The target was the Holliday junction branch migration complex subunit RuvA from Helicobacteraceae, a protein that helps process four-way DNA junctions. The chain studied, which may be only one domain, was:

Target sequence: MIVGLIGVVEKISALEVHIEVQGVVYGVQVSMRTAALLEAGQKARLKILQVIKEDAHLLYGFLEEGEKILFERLLKINGVGGRIALAILSSFSPNEFESIIATKEVKRLQQVPGIGKKLADKIMVDLIGFFIQDENRPARNEVFLALESLGFKSAEINQVLKTLKPNLSIEAAIKEALQQLRS

The binder was a 63-residue minibinder with three helices:

Starting design: SDPVADLIEDPEERQAYLEREAQKKYERDTRRMRQLANDPDEDPEIRAEAQAVLNIYLASANQ

Predicted starting complex, target first:
Amino acid sequence: MIVGLIGVVEKISALEVHIEVQGVVYGVQVSMRTAALLEAGQKARLKILQVIKEDAHLLYGFLEEGEKILFERLLKINGVGGRIALAILSSFSPNEFESIIATKEVKRLQQVPGIGKKLADKIMVDLIGFFIQDENRPARNEVFLALESLGFKSAEINQVLKTLKPNLSIEAAIKEALQQLRS
Amino acid sequence: SDPVADLIEDPEERQAYLEREAQKKYERDTRRMRQLANDPDEDPEIRAEAQAVLNIYLASANQ
């Protein structure tokens, strides 16, 4: 099972990247957003989902693990194949897509090539519980504002917030962040 | 969360910096979409898909 490829981008053709690894060239299907970040001659590390069918061996490539996880989840939806899943990842970032599902913006899904009303509704229903509810998203904003009011710079605050344990209360998050910022 | 923007104290200069960085991100993110959509030798279905994806990106960026 191929889970990653580390090599040199040989060519980018349509929605496929050719990556050379130790003399072997692999064809890897990617989103347009991923393809935009690659150039021929560039060394790249791609996360790979290998899909083996009776008459096809497919490699899908991602730069971020979160994209791969979302792609794998999309493939489980009846009527969503690799091409449609890549079109979704080409059209939206993972965060934008999560917001679309959370706010039930069905019409935005329908704009994606290959997604009609019925499929958009199915995707919406199927994914409603998939995304981790960020119950701390409003709290994280409150922690940021509190630390900013105490005189810390946004860059310092954002770095500390990335390292905090999940599910901390606002007070506990501020206390832990202050300990890291003052050390 | 742009650490360079946090170092710019003048609000007008900071805004101009952020606009330039947003334009760079747009050009980088959409480069492949634009290449495919504008390639007269590319499969018409792929060109149409690239244009549709580009239009979606532009609509999101204007919000």
């Amino acid at each position: 099972m191929i889970v990653g490829l580390i090599g040199v981008v040989e060519k980018i053709s349509a929605l496929e990247v050719h990556i050379e690894v130790q003399g072997v060239v692999y064809g890897v299907q990617v989103s347009m957003r991923t393809a935009a970040l690659l150039e021929a001659g560039q060394k790249a590390r791609l996360k790979i989902l290998q899909v083996i069918k009776e008459d096809a061996h497919l490699l899908y490539g991602f730069l971020e693990e979160g994209e791969k996880i979302l792609f794998e989840r999309l493939l489980k939806i009846n009527g969503v194949g690799g091409r449609i899943a890549l079109a979704i990842l080409s059209s939206f970032s993972p965060n934008e897509f999560e917001s679309i599902i959370a706010t039930k913006e069905v019409k935005r899904l329908q704009q994606v090539p290959g997604i009609g009303k019925k499929l958009a509704d199915k995707i919406m229903v199927d994914l409603i519980g998939f995304f981790i509810q960020d119950e701390n998203r409003p709290a994280r904003n409150e922690v940021f504002l509190a630390l900013e009011s105490l005189g810390f710079k946004s860059a310092e605050i954002n770095q500390v917030l990335k390292t905090l344990k999940p599910n901390l209360s606002i007070e506990a998050a501020i206390k832990e962040a202050l300990q890291q910022l003052r050390s | 969360s742009d650490p360079v923007a946090d170092l710019i104290e003048d609000p007008e200069e900071r805004q101009a910096y952020l606009e330039r960085e947003a334009q760079k991100k747009y050009e980088r993110d959409t480069r492949r979409m634009r290449q495919l959509a504008n390639d007269p030798d590319e499969d018409p279905e792929i060109r149409a898909e690239a244009q549709a994806v580009l239009n979606i990106y532009l609509a999101s960026a204007n919000q």

Structures and effects on binding alike were a prediction model's plausible estimates; none was measured.

In the starting design, helices 2 and 3 of the binder carried the modelled interface, while helix 1 made almost no contact. On helix 2, the binder's Arg31 and Arg32 hydrogen-bonded to the target's backbone at Ala14, Ala36 and Leu38, and Leu36 lay against target Ala14 and Met32. On helix 3, Glu49 formed a salt bridge with target Arg83, Val53 touched Met32, Ser90 and Pro113, and Ile56 sat among Ser91, Phe92, Gln111 and Val112. Tyr57 covered target Arg33, and Ser60 hydrogen-bonded to Arg108. This design was the first current lead.

### Leu7→Tyr + Met33→Phe + Ile56→Gln

The predicted grip of this variant on the target loosened, so the starting design stayed the current lead. Leu7, on helix 1, had no steady contact to lose. Met33 had rested on target Met32, and Ile56 had filled a mostly nonpolar spot beside Phe92 and Val112. The model could not place the variant with confidence. Polar Gln56 probably suited that spot less well than Ile, though the three mutations were not separated.

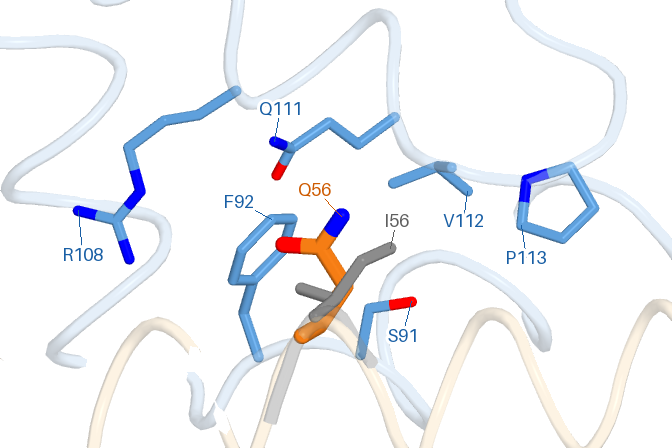
Ile56→Gln laid onto the earlier design's pose, with the old side chain in gray, the new one in orange and target residues Ser91, Phe92, Gln111 and Val112 among those in blue. These views use one predicted model apiece and draw its polar contacts as dashes; a bond that most other predictions lack is treated as absent in the text.

### Leu36→Val + Ser60→Ala

For this variant, predicted affinity relative to the current lead stayed level, and the starting design was kept. Leu36, on helix 2, had touched target Ala14 and Met32; Val is also nonpolar but smaller. Ser60, near the end of helix 3, had hydrogen-bonded to target Arg108, which Ala's side chain cannot do. No reliable pose emerged, so the contacts cannot show why these losses appeared to cost nothing.

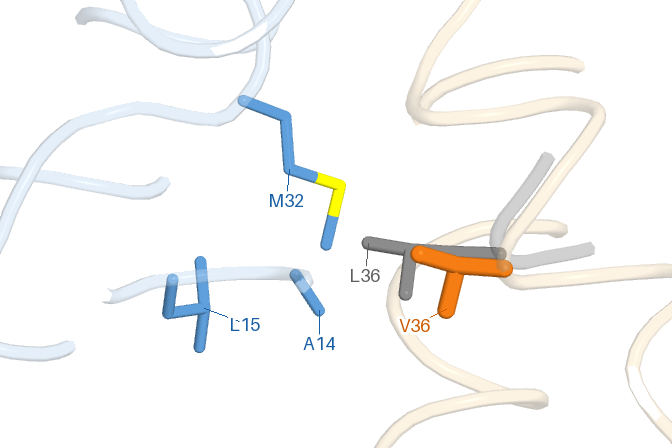
Leu36→Val beside target residues Ala14, Leu15 and Met32.

### Arg28→His + Leu36→Arg

In a word, the predicted effect of this pair was neutral, and the starting design remained the current lead. His28 gave up Arg28's contact with target Leu37 and only grazed Glu39. Arg36 left Met32 but reached Ile12, Ser13 and Ala14, and hydrogen-bonded to the backbone of Ala35 and Leu38. The binder also shifted: Arg32 gained a salt bridge with target Glu39 but lost its hydrogen bond to Ala14's backbone, and Arg31 lost the one to Ala36's. The new polar contacts probably offset those given up.

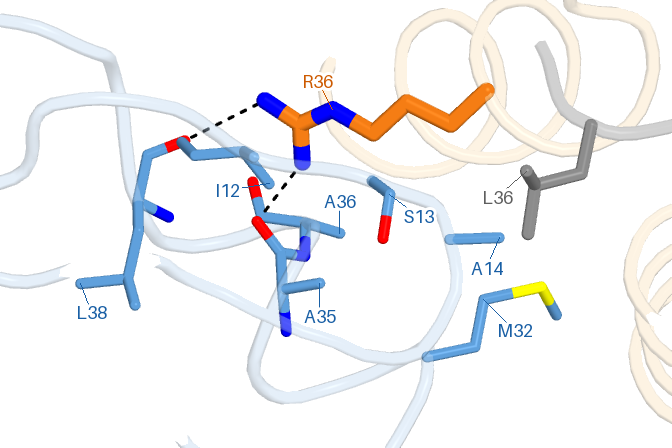
Leu36→Arg among target residues Ile12, Ser13, Ala14, Ala35 and Leu38.

### Arg32→Ser + Glu42→Ala

This variant was predicted to grip the target less firmly than the current lead, so it was not carried forward. Arg32, on helix 2, had hydrogen-bonded to the backbone of target Ala14 and lain across Met32, Ala35 and Ala36. Glu42, in the loop between helices 2 and 3, had only brushed Ala14. The new interface was not resolved with confidence. Ser is much shorter than Arg, and probably could not span the same surface.

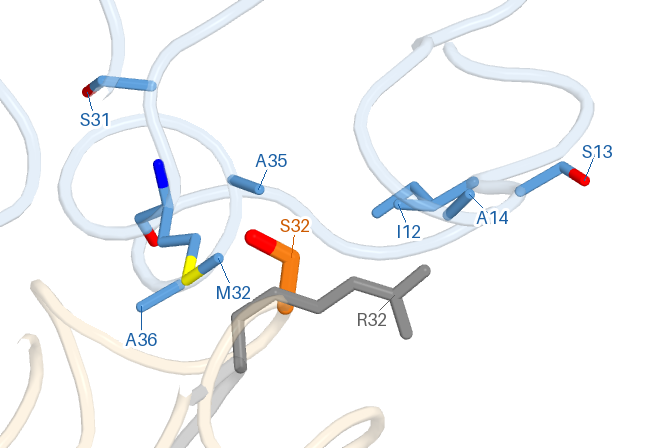
Arg32→Ser laid onto the earlier design's pose, near target residues Ala14, Met32, Ala35 and Ala36.

### Glu45→Ile + Gln63→Arg

With these two mutations present, the binder's hold on the target was predicted to stay the same, and the starting design continued as the current lead. Glu45, at the start of helix 3, had only skimmed target Arg83, while Gln63, at the chain's end, had no steady contact. Both positions lay at the margin of the interface, which may be why changing them mattered little. The variant's own contacts were too uncertain to read.

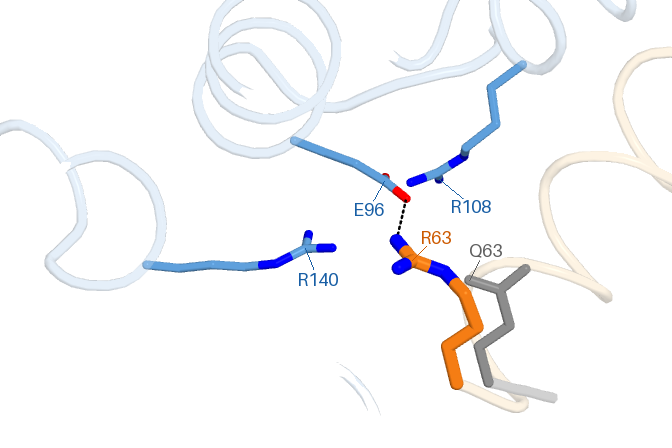
Gln63→Arg at the end of the binder, with target residues Glu96, Arg108 and Arg140.

### Glu49→Gln + Ile56→Lys

The predicted effect on binding was detrimental, and the starting design stayed in place. Glu49, on helix 3, had paired its negative charge with target Arg83 while touching Met32 and Pro113. Gln is similar in size but uncharged, so it could not keep that salt bridge. Lys56 put a positive charge where Ile had met Phe92 and Val112. Either change could have hurt, and the model offered no dependable pose to divide the blame.

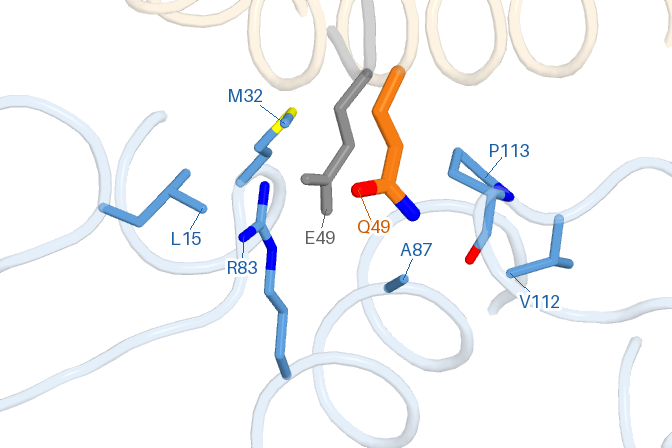
Glu49→Gln laid onto the earlier design's pose, with target residues Met32, Arg83 and Pro113 nearby.

### Arg31→Leu + Glu42→Leu + Ala50→Ile

The predicted grip of this variant loosened relative to the current lead, which was still the starting design. Arg31, on helix 2, had hydrogen-bonded to the backbone of target Ala36 and Leu38; a Leu side chain cannot. Ala50, on helix 3, had fitted against Met32, where Ile is bulkier, and Glu42 had made only slight contact with Ala14. The lost hydrogen bonds are a likely contributor, but the pose was unclear and the three changes came together.

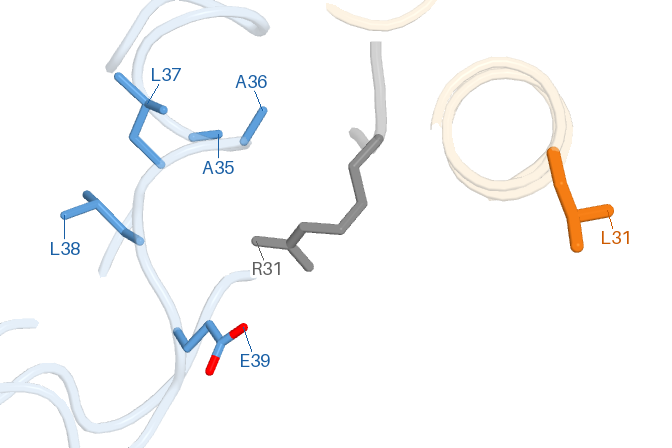
Arg31→Leu laid onto the earlier design's pose, facing target residues Ala36, Leu37 and Leu38.

### Pro3→Val + Val53→Ser

For this variant, predicted affinity fell below that of the current lead, and the starting design was retained. Pro3, near the start of the binder, had no steady contact with the target. Val53, in the middle of helix 3, had touched target Met32, Ser90 and Pro113. Ser is smaller and polar, so it probably filled this space less well. That remains tentative, since the variant's placement was not confident and Pro3 had changed too.

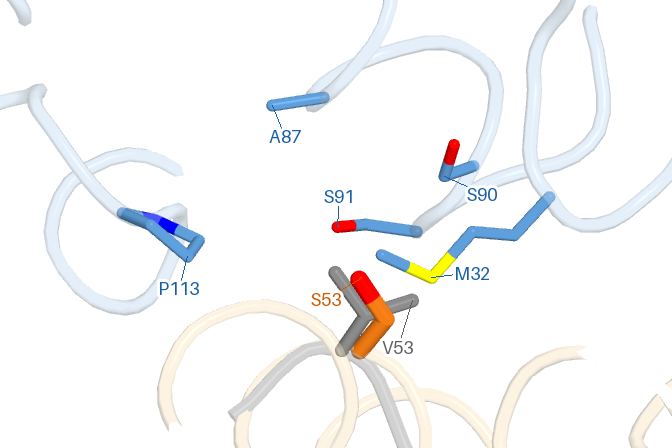
Val53→Ser laid onto the earlier design's pose, beside target residues Met32, Ser90 and Pro113.

### Arg32→Leu + Glu49→Trp + Ser60→Tyr

In a word, this combination was predicted to be worse, leaving the starting design as the current lead. Leu32 kept some bulk near target Met32, Ala35 and Ala36 but could not replace Arg32's hydrogen bond to Ala14's backbone. Trp49 removed the negative charge that had faced Arg83, and Tyr60 replaced a small residue that had hydrogen-bonded to Arg108. The loss of Arg32's and Glu49's polar links probably contributed, though no trustworthy pose showed what replaced them.

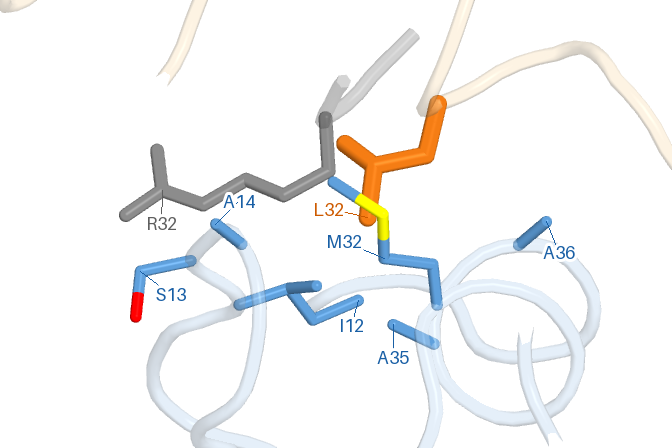
Arg32→Leu near target residues Ala14, Met32, Ala35 and Ala36.

### Arg32→Lys + Glu49→Gln + Ser60→Val

This variant was predicted to hold the target less firmly than the current lead, so the starting design went forward again. Lys32 preserved the positive charge of Arg32, but its side chain can form fewer hydrogen bonds. Gln49 could not maintain the salt bridge with target Arg83, and Val60 could not maintain the side-chain hydrogen bond to Arg108. Keeping the charge at position 32 evidently did not rescue the combination; the unresolved pose leaves the individual costs unknown.

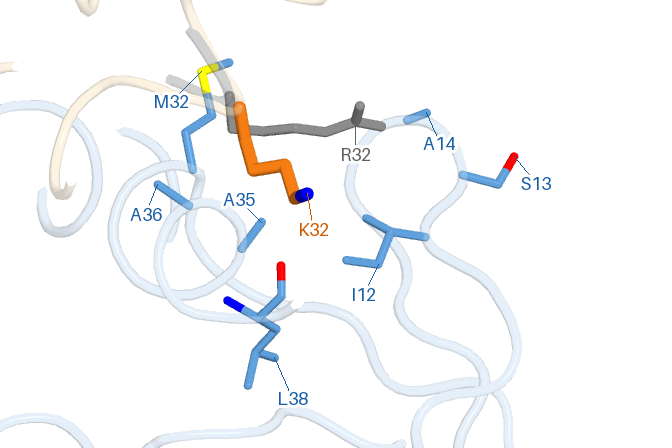
Arg32→Lys laid onto the earlier design's pose, near target residues Ala14, Met32, Ala35 and Ala36.

### Ile46→Glu + Glu49→Phe + Ala52→Gln

With these three helix 3 mutations present, the binder's hold was predicted to tighten by a large margin, and the variant became the current lead. Glu46 now formed the salt bridge with target Arg83 that Glu49 had made. Phe49 lay against Leu15, Arg83, Ala87 and Pro113, while Gln52 kept Ala52's contact with Pro113. The binder shifted, and Leu36 gained Ile12, Ser13 and Ala35, although Arg31 and Arg32 each lost a backbone hydrogen bond. Moving the charge to position 46 probably freed position 49 for a large nonpolar side chain.

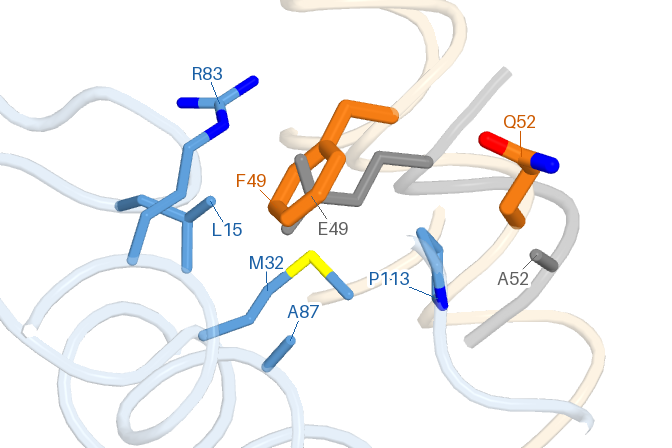
Glu49→Phe and Ala52→Gln with target residues Leu15, Arg83, Ala87 and Pro113.

### Ala37→Val + Ser60→His

The predicted effect of this pair was neutral, so the current lead did not change. Val37, on helix 2, made fuller contact with target Met32 than Ala37 had. Ser60 had hydrogen-bonded to Glu96 and Arg108; His60 instead bonded to Arg108 and Gln111 and lay against Phe92. Met33 also gained contact with Ala36, and Glu42 hydrogen-bonded to Ser13. The contacts do not explain why these apparent additions brought no gain.

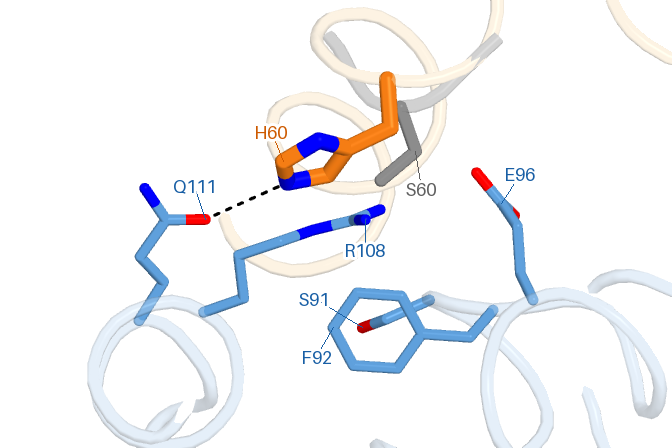
Ser60→His near target residues Phe92, Glu96, Arg108 and Gln111.

### Met33→Glu + Leu54→Ile + Tyr57→Glu

The predicted grip of this variant loosened greatly, and the current lead was kept. Met33 had touched target Met32 and Arg33, and Tyr57, on helix 3, had covered Arg33 and Ser91. Leu54 had only a faint contact with Met32. Glu at positions 33 and 57 replaced nonpolar or aromatic surface with charge, probably at a high cost despite the nearby Arg33. No confident arrangement was found, and the mutations were not tested apart.

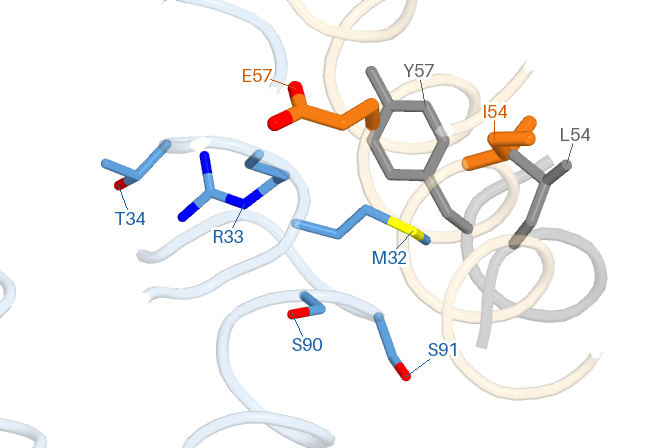
Tyr57→Glu and Leu54→Ile laid onto the earlier design's pose, near target residues Met32, Arg33 and Ser91.

### Phe49→Gln + Ala50→Arg + Gln52→Tyr

For this variant, predicted affinity fell far below that of the current lead, which therefore stayed. Gln49 lacked the aromatic ring that had met target Leu15, Arg83, Ala87 and Pro113. Arg50 put a long, charged side chain where Ala had lightly touched Ala14 and Met32, and Tyr52 enlarged the residue facing Pro113. Losing Phe49's nonpolar bulk probably hurt, but the pose was uncertain and the other two changes may also have contributed.

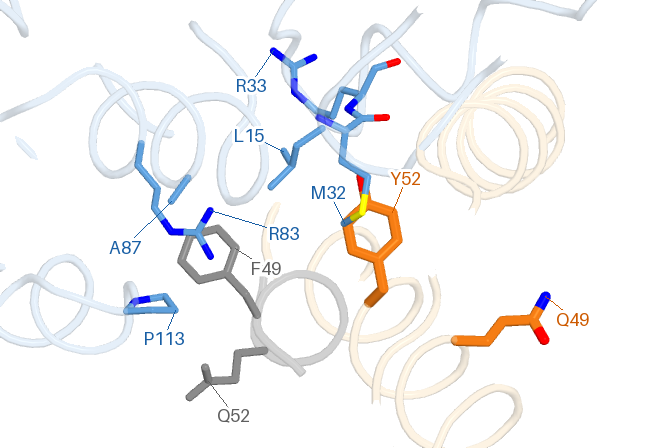
Phe49→Gln and Gln52→Tyr laid onto the earlier design's pose, around target residues Leu15, Arg83, Ala87 and Pro113.

### Val53→Asn + Ile56→Val

In a word, this pair was predicted to be better, and it became the current lead. Asn53 gave up Val53's contacts with target Met32 and Pro113 but kept those with Ala87 and Ser90. Val56, though smaller than Ile, still met Ser91, Phe92, Gln111 and Val112. Asn's polarity may suit the neighborhood of Ser90 while retaining more size than Ser, but the two mutations' shares are unknown.

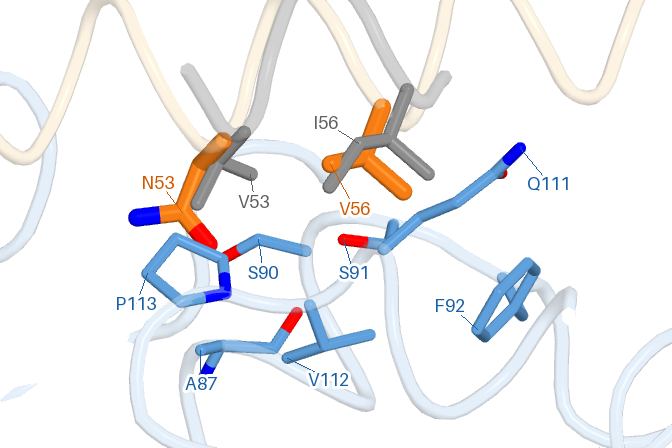
Val53→Asn and Ile56→Val with target residues Ala87, Ser90, Phe92 and Val112.

### Asp29→Met + Val56→Ala

This variant was predicted to grip the target more firmly than the current lead, and it took that place. Asp29, on helix 2, had scarcely touched target Ala36 and Leu37; Met29 rested on Arg33 and Leu37. Ala56, by contrast, kept only light contacts around Ser91, Gln111, Val112 and Pro113. Met29's larger nonpolar side chain probably helped beside Leu37, although the contribution of the smaller residue at position 56 was not isolated.

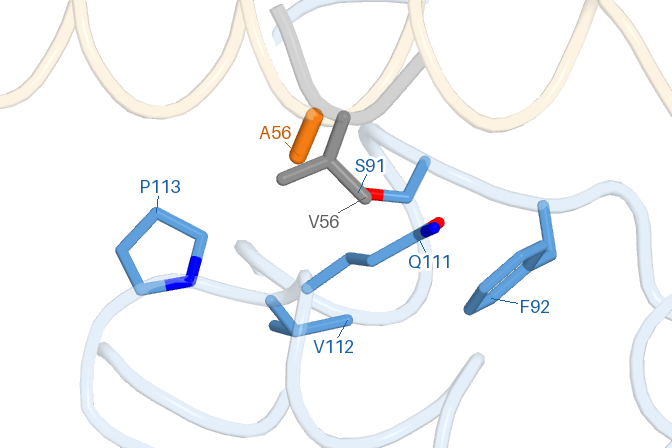
Val56→Ala beside target residues Ser91, Phe92, Gln111 and Val112.

### Lys25→Met + Ala56→Val

With this pair present, the binder's hold was predicted to loosen, so the current lead was retained. Met25, on helix 2, only grazed target Leu37, where Lys25 had made no steady contact. Val56 restored the fuller contacts with Ser91, Phe92, Gln111 and Val112, while Met33 lost its contact with Arg33. More contact at position 56 did not bring a better prediction, and the listed contacts do not settle which mutation was responsible.

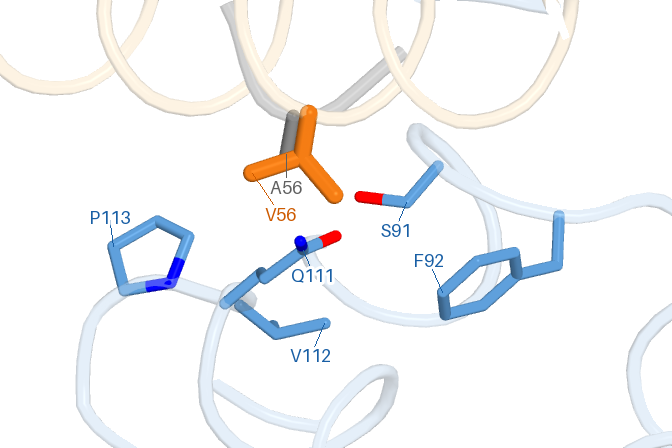
Ala56→Val with target residues Ser91, Phe92, Gln111 and Val112.

### Lys25→Met + Glu42→Gln

The predicted effect of this pair was detrimental, and the current lead again held its place. Met25 made the same faint contact with target Leu37. In the loop, uncharged Gln42 brushed Ala14 instead of Ser13. Asn53 gained Met32, but Arg32 lost its hydrogen bond to Ala36's backbone and Leu36 lost contact with Ala36. That weakening along helix 2 may explain the decline, though neither mutation was tested alone.

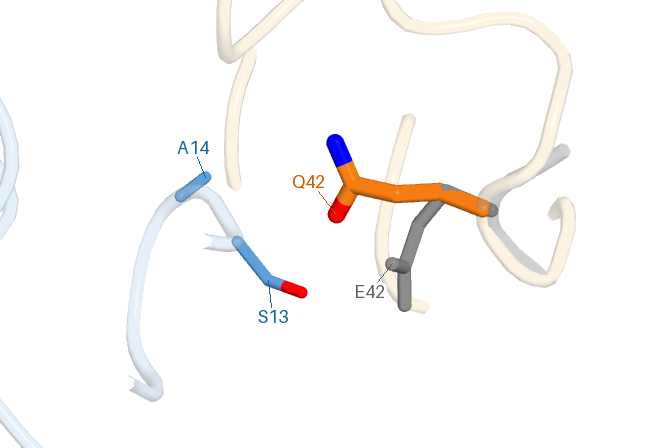
Glu42→Gln in the binder's loop, near target residues Ser13 and Ala14.

### The overall best design

The best design was the variant that introduced Asp29→Met + Val56→Ala, on top of the changes already carried forward. It was predicted to bind far better than the starting design.

Final sequence: SDPVADLIEDPEERQAYLEREAQKKYERMTRRMRQLANDPDEDPEERAFAQQNLNAYLASANQ

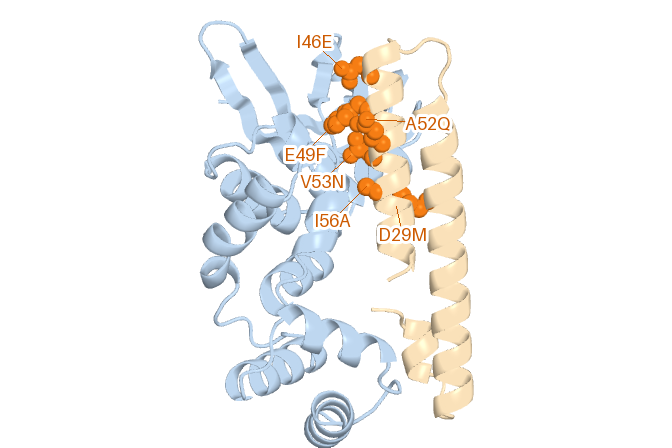
The whole final complex, with the target in pale blue, the binder in pale orange and the side chains that differ from the start shown as orange spheres.

### What this target wants from a binder

The predictions favor a two-helix grip. On helix 2, Arg32 is worth keeping for its hydrogen bonds to the target's backbone: Ser, Leu and Lys there all appeared in weaker variants, always with other changes. Leu36 fits the nonpolar surface around Ile12 and Ala14, yet Val and Arg were tolerated in their combinations. Met suits position 29, beside target Arg33 and Leu37, and position 33, where variants with Phe or Glu fared worse.

On helix 3, the favored pattern is a negative charge at position 46 for target Arg83 and Phe at position 49 for Leu15 and Pro113. Gln at 49 accompanied losses both before and after that rearrangement. Gln at 52 and Asn at 53 belonged to improved variants, as did small nonpolar residues at 56; Gln or Lys at 56 did not. Even there, Val appeared in both a stronger and a weaker combination, so filling more space is not a dependable rule.

Tyr57 is best left aromatic over Arg33, and Ala50 small. Position 60 looks more forgiving: Ala and His came with level results, while Tyr and Val appeared only in weaker combinations. The main things to avoid are losing Arg32, placing acidic residues at 33 and 57 together, and removing the bulk of Phe49. Because most mutations were tested in groups, these are preferences to test singly, not settled rules.